Biochemist: The target is a putative amoebiasin-1 from Entamoeba invadens, or possibly one domain of it: MSLTEKNNGQTIQMTFGQKQKITLNGNPTTGYSWMVIESTGVTADIDYVQDPCEPGMCGVPGTYTITLTATQRGEGQIVLAYKRAWETKAPASKFSLKLSIL

The starting design is a 93-residue minibinder: MSEEEKKALEKILEQLEEIYEKAKKKLKEKYDIESDNFEEFTPDLMILIQSKRLIDFIKKVINNPSIASELIVQNLRVVQKQLVKLLKNIVYQ

The predicted pose of the binder on its target:
């Protein structure tokens, strides 16, 4: 029941207090990270797990798990950006959802 | 920037700097490096370089509160946790 990149831009229904997972790929060795740039009606917890790697070959991509928790009824939004925190240029990628929170 | 947000940034900076210095010492020994001008030859050196960039940025935010926000602080916590995890793998594995 995890959303992926294929759900980008969709409208999702949630109920108050519901948790929703989003799974996105990334590699923080490069300095890039999925981070929140807008959040309305939800809070987000972001965790990263590196894919299994051979000893001495660590530095491979991994999986970001973003867990949304619905905190306000009504229309909400989440916008995630894949970028380096210290850079101001446009993100390499974005992921967004519109939320209907009952 | 609130006092609570400033304290949070100072704490994540302290934690990051502590593990960063341990990782730096270990990698200088591993690769026989004398200077702090690291090259991005291997993933562990890349992690060290990105961690230094994050350290410098957190210091910049602390010293320039006008660029701080609740969202920026939350995002810095997330990035810091990721790099601390990677740095710990360098130090302890």
């Amino acid at each position: 029941m995890s959303l992926t990149e294929k759900n980008n831009g969709q409208t999702i229904q949630m109920t108050f207090g519901q948790k929703q997972k989003i799974t996105l790929n990334g590699n923080p060795t490069t300095g890039y990270s999925w981070m929140v740039i807008e959040s309305t009606g939800v809070t987000a917890d972001i965790d990263y797990v590196q894919d299994p790697c051979e000893p001495g070959m660590c530095g491979v991509p991994g999986t970001y798990t973003i867990t949304l928790t619905a905190t306000q009824r009504g229309e909400g939004q989440i916008v995630l950006a894949y970028k380096r925190a210290w850079e101001t240029k446009a993100p390499a990628s974005k992921f967004s959802l519109k939320l209907s929170i009952l | 920037m609130s006092e609570e947000e400033k304290k949070a940034l100072e704490k994540i900076l302290e934690q990051l700097e502590e593990i960063y210095e341990k990782a730096k010492k270990k990698l200088k020994e591993k690769y026989d490096i004398e200077s702090d001008n690291f090259e991005e030859f291997t993933p562990d050196l890349m992690i060290l370089i990105q961690s230094k960039r994050l350290i410098d940025f957190i210091k910049k935010v602390i010293n320039n509160p006008s660029i701080a926000s609740e969202l920026i602080v939350q995002n810095l916590r997330v990035v810091q946790k990721q790099l601390v995890k990677l740095l710990k793998n360098i130090v302890y594995q």

How does it sit?

Structural biologist: All structures and binding effects here are computed predictions rather than measurements. The binder's second helix lies against the target's short helical turn at Pro28 to Thr30 and the loops carrying Gly31, Cys58, Gly59, Ala85 and Trp86. Its third helix mainly crosses the target's strands, meeting Ser33, Met35 to Ile37, Ile46, Tyr48 and Tyr64.

Biochemist: Each trial modifies the working design, meaning the best so far. What happens when the binder receives p.Pro43Ser and p.Leu71Gln?

Structural biologist: The predicted effect is negative. In the second helix, Ser43 trades proline's packing on target Cys58 and Gly59 for a hydrogen bond to the Cys58 backbone, and binder Met46 loses target Thr29. In the third, Gln71 bonds to the backbone of target Val36 but gives up Ile37. The new bonds may not repay the lost packing, though neither substitution can be singled out.

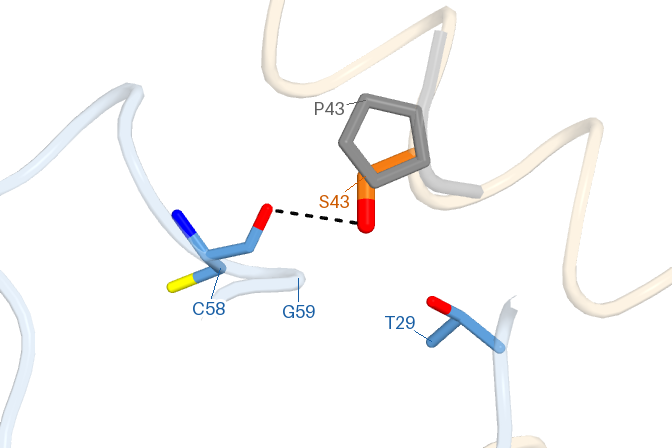
The binder's p.Pro43Ser is shown with the old side chain gray, the new one orange, and target Thr29, Cys58 and Gly59 blue. In every panel, a dashed line is a polar contact in that particular model; the description keeps to bonds found in a majority of the models.

Biochemist: What about p.Leu86Ser in the third helix?

Structural biologist: It is expected to hurt. Leucine rests on target Pro28, whereas serine only grazes Thr29 and Cys58. Binder Pro43 also loses target Gly59, and binder Lys85 its bond to the Tyr48 backbone. A small polar group seems a poor partner for proline's nonpolar ring.

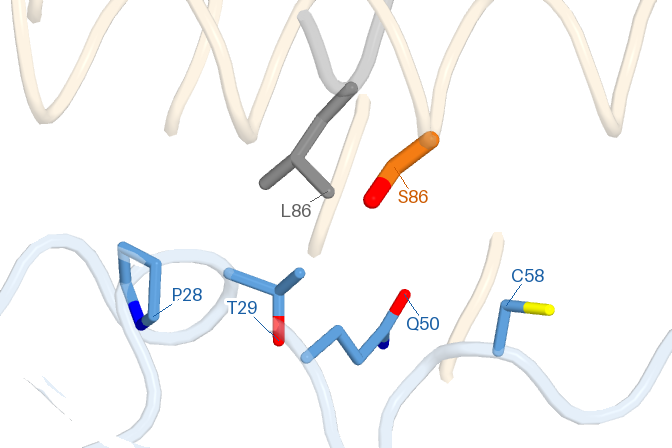
Binder p.Leu86Ser appears with target Pro28, Thr29, Gln50 and Cys58.

Biochemist: And p.Gln74Phe, in the same helix?

Structural biologist: That is predicted to be helpful, and Phe74 enters the working design. Glutamine has no consistent partner on the target, but the ring settles against Val36 and Ile46. Covering these hydrophobic strand residues probably accounts for the gain.

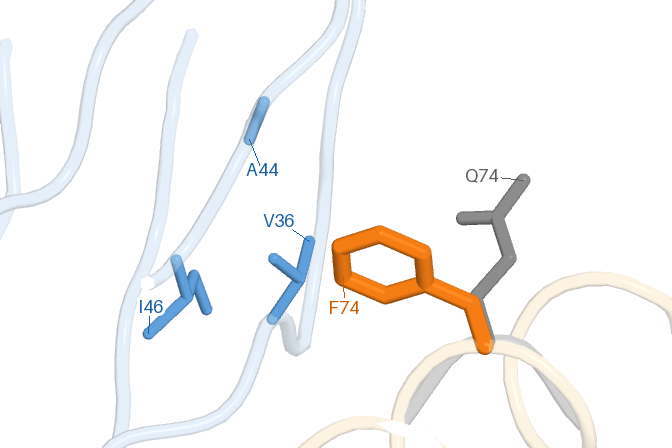
Target Val36, Ala44 and Ile46 are drawn around binder p.Gln74Phe.

Biochemist: How does its neighbour respond to p.Asn75Leu?

Structural biologist: The predicted effect is strongly negative. Asn75 lies against target Met35 and hydrogen-bonds to the Val36 backbone. Leucine is similar in size, but its side chain cannot make that bond. The variant has no reliable placement on the target, so its contacts cannot be interpreted.

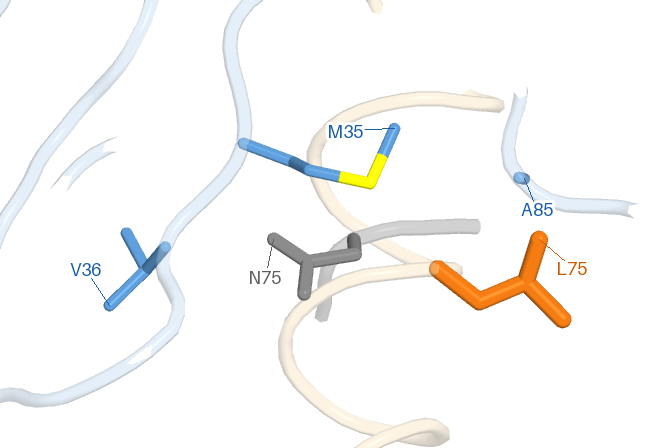
The p.Asn75Leu variant is laid onto the earlier design's pose, beside target Met35, Val36 and Ala85.

Biochemist: Suppose p.Leu71Met comes with p.Phe74Gln.

Structural biologist: The pair is predicted to be harmful. Met71 keeps target Val36 and Ile37 and extends to Glu38 and Ser39. Gln74 bonds to the target's Ala44 backbone, but the ring's packing on Val36 and Ile46 is gone. Undoing the earlier gain could explain the result, leaving methionine's own effect unknown.

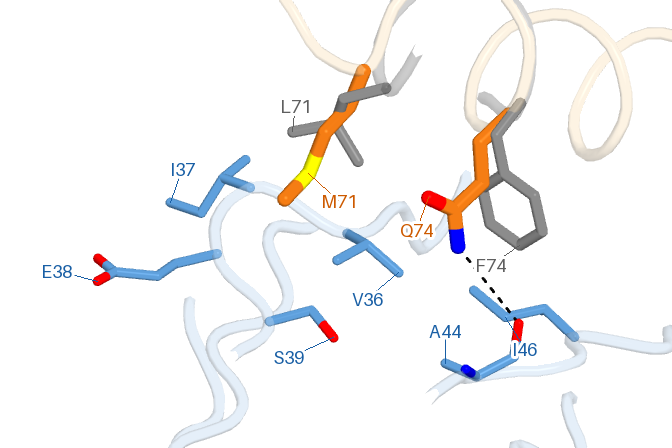
Binder p.Leu71Met and p.Phe74Gln are shown with target Val36 to Ser39, Ala44 and Ile46.

Biochemist: What does p.Val79Lys do?

Structural biologist: It is expected to hurt badly. This third-helix valine only brushes target Ser33 and Met35. Lysine presses against Ser33 and bonds to the Gly31 backbone, while binder Gln82 loses its bond to Ser33. Binder Arg53 moves away from the like-charged target Arg84, yet that is no rescue. A long, charged side chain may be hard to accommodate here.

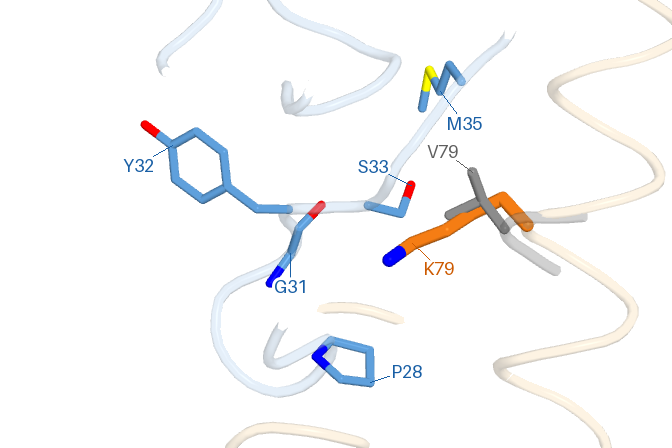
Binder p.Val79Lys is pictured with target Pro28, Gly31, Tyr32, Ser33 and Met35.

Biochemist: And p.Val78Ala, next door?

Structural biologist: The predicted effect is positive, so Ala78 joins Phe74 in the working design. Valine packs against target Ile46, and alanine makes only glancing contact, so contacts do not explain the gain. Alanine's greater preference for helices, or relief of crowding, might contribute.

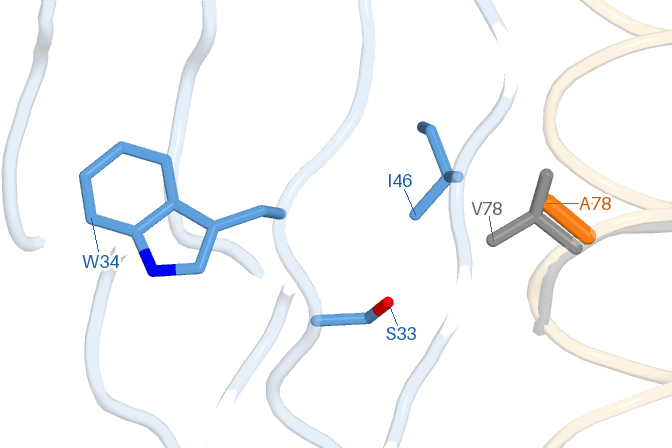
Target Ser33, Trp34 and Ile46 accompany binder p.Val78Ala.

Biochemist: In the second helix, how do p.Met46Ala and p.Arg53Leu fare together?

Structural biologist: They are predicted to be harmful. Met46 covers target Thr29 and Thr30, whereas alanine scarcely reaches Thr29. Leu53 retains target Trp86 and removes the positive charge near Arg84, and binder Leu86 gains contact with target Gln50. Lost threonine packing may outweigh any electrostatic relief, but the substitutions are not separated.

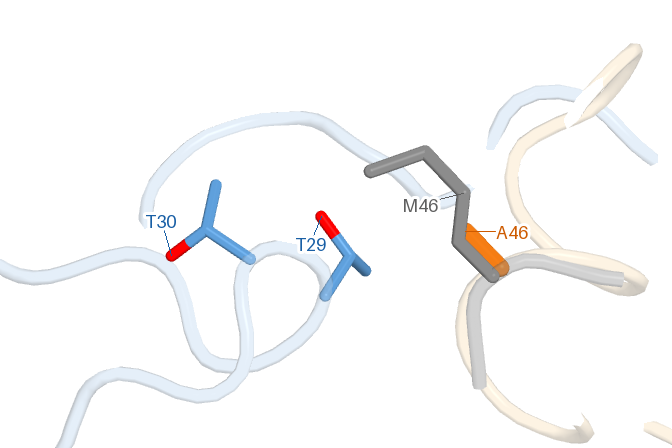
Binder p.Met46Ala is displayed beside target Thr29 and Thr30.

Biochemist: What does p.Pro43Ser do alone?

Structural biologist: It is expected to hurt. Proline's packing on target Cys58 and Gly59 dwindles to light contact with them and Thr29. Binder Gln50 gains a bond to the Thr29 backbone, but binder Met46 loses Thr30. The rigid ring may both fit the loop and position the helix.

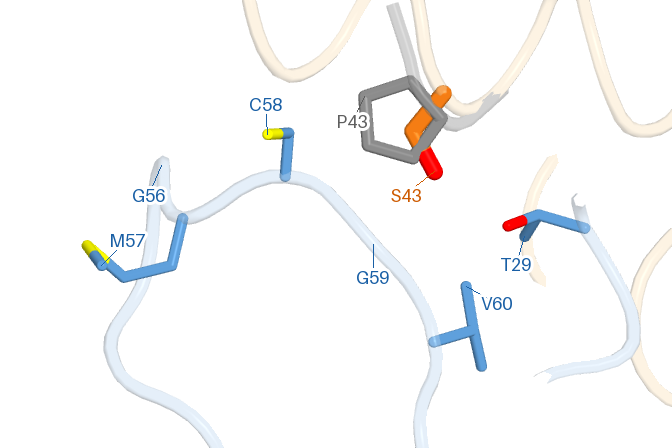
Binder p.Pro43Ser is seen with target Thr29 and Gly56 to Val60.

Biochemist: And p.Pro43Ser combined with p.Phe57Glu, further along that helix?

Structural biologist: The predicted effect is negative. Ser43 again only skims the target, and binder Met46 loses both threonines. Phe57 lies against target Ala85 and Trp86, while glutamate keeps just Trp86. A carboxylate seems ill suited to that nonpolar surface, but serine alone is already unfavorable, so glutamate's share is uncertain.

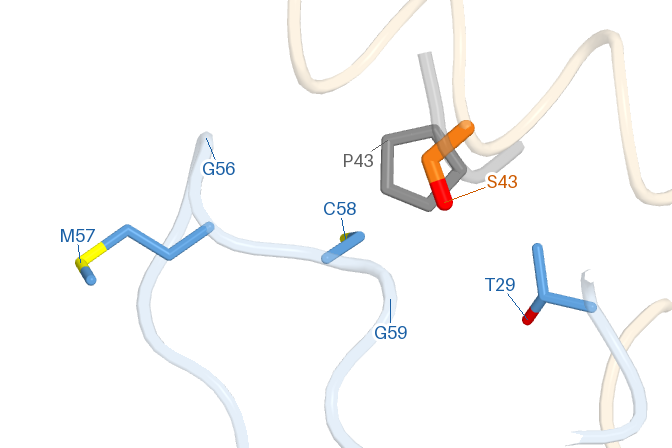
The p.Pro43Ser substitution is drawn with target Thr29 and Gly56 to Gly59.

Biochemist: How about p.Phe57His with p.Phe74Met?

Structural biologist: That combination is predicted to be harmful. His57 keeps target Ala85 and Trp86 and adds a bond to the Ala85 backbone. Met74 holds target Val36 but not Ile46, and binder Gln82 loses its bond to Ser33. Reduced coverage of the strands is a plausible cause, though the smaller, more polar histidine could also matter.

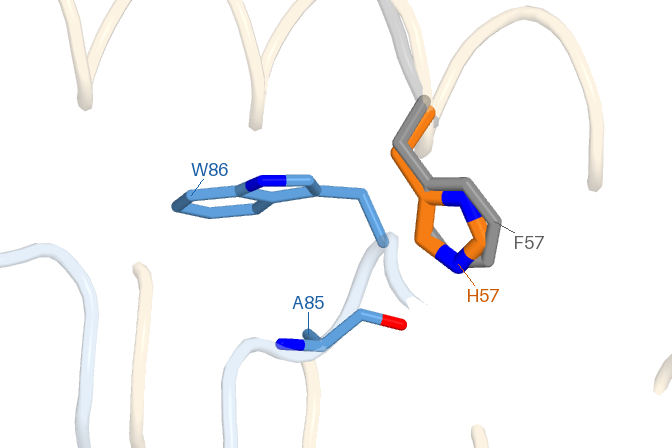
Binder p.Phe57His is shown against target Ala85 and Trp86.

Biochemist: What is the prediction for p.Phe57Val?

Structural biologist: It is expected to hurt considerably. Valine still touches target Trp86 but loses Ala85. Binder Leu54 also comes off Trp86, and binder Met46 off Thr30. Hydrophobicity alone seems insufficient: a short, branched side chain cannot supply a ring's broad face.

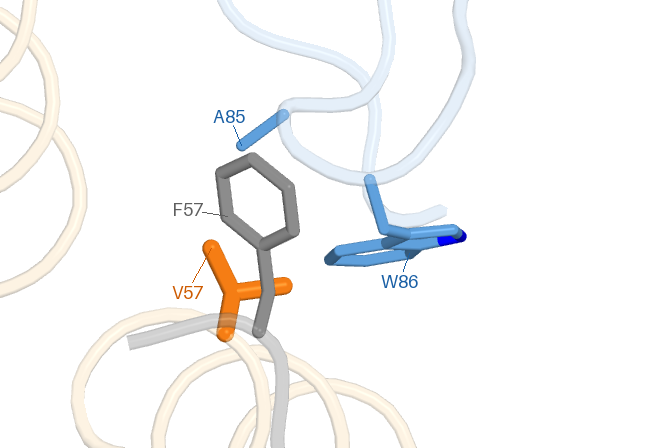
Target Ala85 and Trp86 appear beside binder p.Phe57Val.

Biochemist: And p.Met46Ile?

Structural biologist: Its predicted effect is negative. Isoleucine retains target Thr29 but misses Thr30. Methionine's longer, flexible chain is probably better at spanning both, which also fits the earlier alanine variant.

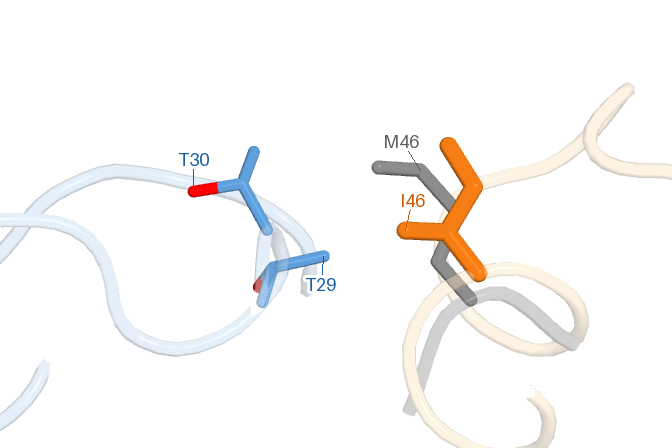
Binder p.Met46Ile is pictured next to target Thr29 and Thr30.

Biochemist: What happens with p.Phe57Trp?

Structural biologist: It is predicted to be harmless, with no clear gain, so the working design keeps Phe57. Tryptophan preserves the packing on target Ala85 and Trp86 and adds a bond to the Ala85 backbone. There appears to be room for a larger ring, but little reward for the extra bond.

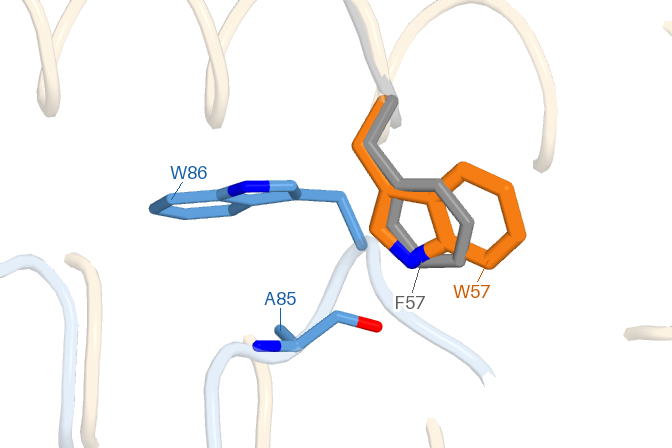
Binder p.Phe57Trp is drawn alongside target Ala85 and Trp86.

Biochemist: How do p.Gln50Asn and p.Phe57Tyr behave together in the second helix?

Structural biologist: They are expected to help, and both enter the working design. Binder Gln50 packs against target Thr30, Gly31 and Trp86. The shorter asparagine keeps Gly31 and Trp86 and hydrogen-bonds to the backbone of Thr29 and Thr30. Tyr57 preserves the aromatic contact with target Ala85 and Trp86. A well-placed amide is an attractive explanation, but neither substitution is tested alone.

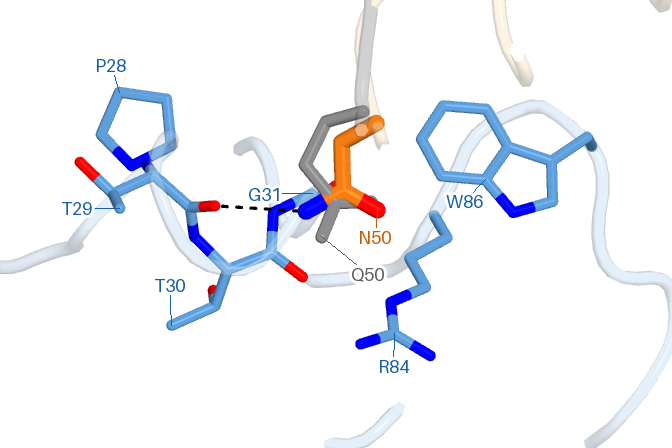
Binder p.Gln50Asn is shown among target Pro28 to Gly31, Arg84 and Trp86.

Biochemist: From there, what does p.Tyr57Ile do?

Structural biologist: It is predicted to be very harmful. Isoleucine still meets target Ala85 and Trp86, but the binder shifts. Its Asn50 loses the bond to Thr30, its Leu54 leaves Trp86, and its Arg53 draws away from Arg84. Together with valine, this suggests that a ring here helps seat the whole helix.

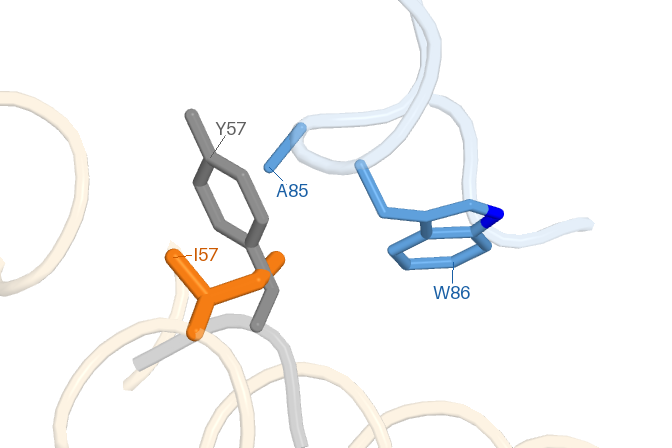
Target Ala85 and Trp86 are displayed with binder p.Tyr57Ile.

Biochemist: In the third helix, what about p.Asn75Ser?

Structural biologist: The predicted effect is strongly negative. Serine keeps both the packing on target Met35 and the bond to the Val36 backbone, so its own contacts do not explain this. Elsewhere, binder Leu71 gains target Glu38, but binder Val79 loses Met35 and binder Gln82 its bond to Ser33. Considering leucine too, this position may need asparagine's particular combination of length and polarity.

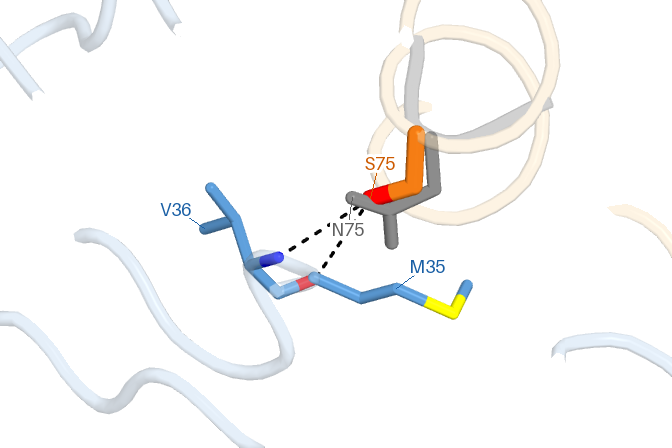
Binder p.Asn75Ser appears with target Met35 and Val36.

Biochemist: And p.Leu54Tyr in the second helix?

Structural biologist: It is predicted to be harmless but no improvement, so Leu54 stays. Leucine packs only on target Trp86. Tyrosine adds Gly31, Met35 and Ala85, with backbone bonds to Gly31 and Ala85. However, binder Asn50 loses Trp86 and binder Val79 loses Met35, so the ring may simply take over its neighbours' contacts.

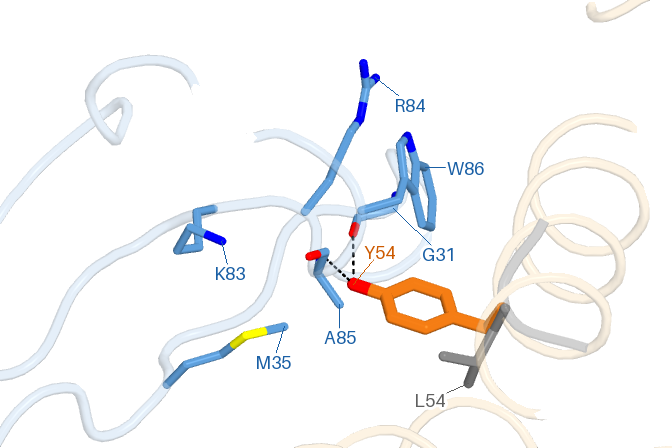
Binder p.Leu54Tyr is shown with target Gly31, Met35 and Lys83 to Trp86.

Biochemist: Which design comes out best overall?

Structural biologist: The one carrying p.Gln50Asn, p.Phe57Tyr, p.Gln74Phe and p.Val78Ala: MSEEEKKALEKILEQLEEIYEKAKKKLKEKYDIESDNFEEFTPDLMILINSKRLIDYIKKVINNPSIASELIVFNLRAVQKQLVKLLKNIVYQ

It is predicted to be far better than the starting design, and its interface is modelled with confidence.

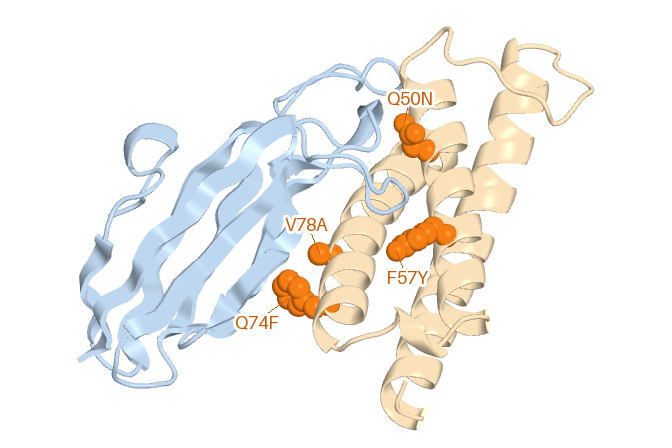
The whole final complex has the target in pale blue, the binder in pale orange, and side chains that differ from the start as orange spheres.

Biochemist: So what does this target want from a binder?

Structural biologist: Along the second helix, the predictions favor Pro43 at the target's Gly59 loop, a long Met46 across Thr29 and Thr30, and a large aromatic at position 57 against Ala85 and Trp86. Asn50, bonding to the threonines' backbone, is favored in combination with Tyr57, and leucine suffices at position 54.

Along the third helix, they favor Phe74 over the target's Val36 and Ile46, Asn75 at the Val36 backbone, a small Ala78, a compact Val79 by Met35, and a hydrophobic Leu86 on Pro28. Binder Gln82 is never varied, but its bond to target Ser33 disappears in several unfavorable variants, so it looks worth preserving.

The predictions argue most strongly against valine or isoleucine at binder position 57, leucine or serine at 75, and lysine at 79. They also discourage serine at 43 or 86 and isoleucine at 46. Extra hydrogen bonds are no guarantee of improvement, particularly when they come at the expense of existing packing.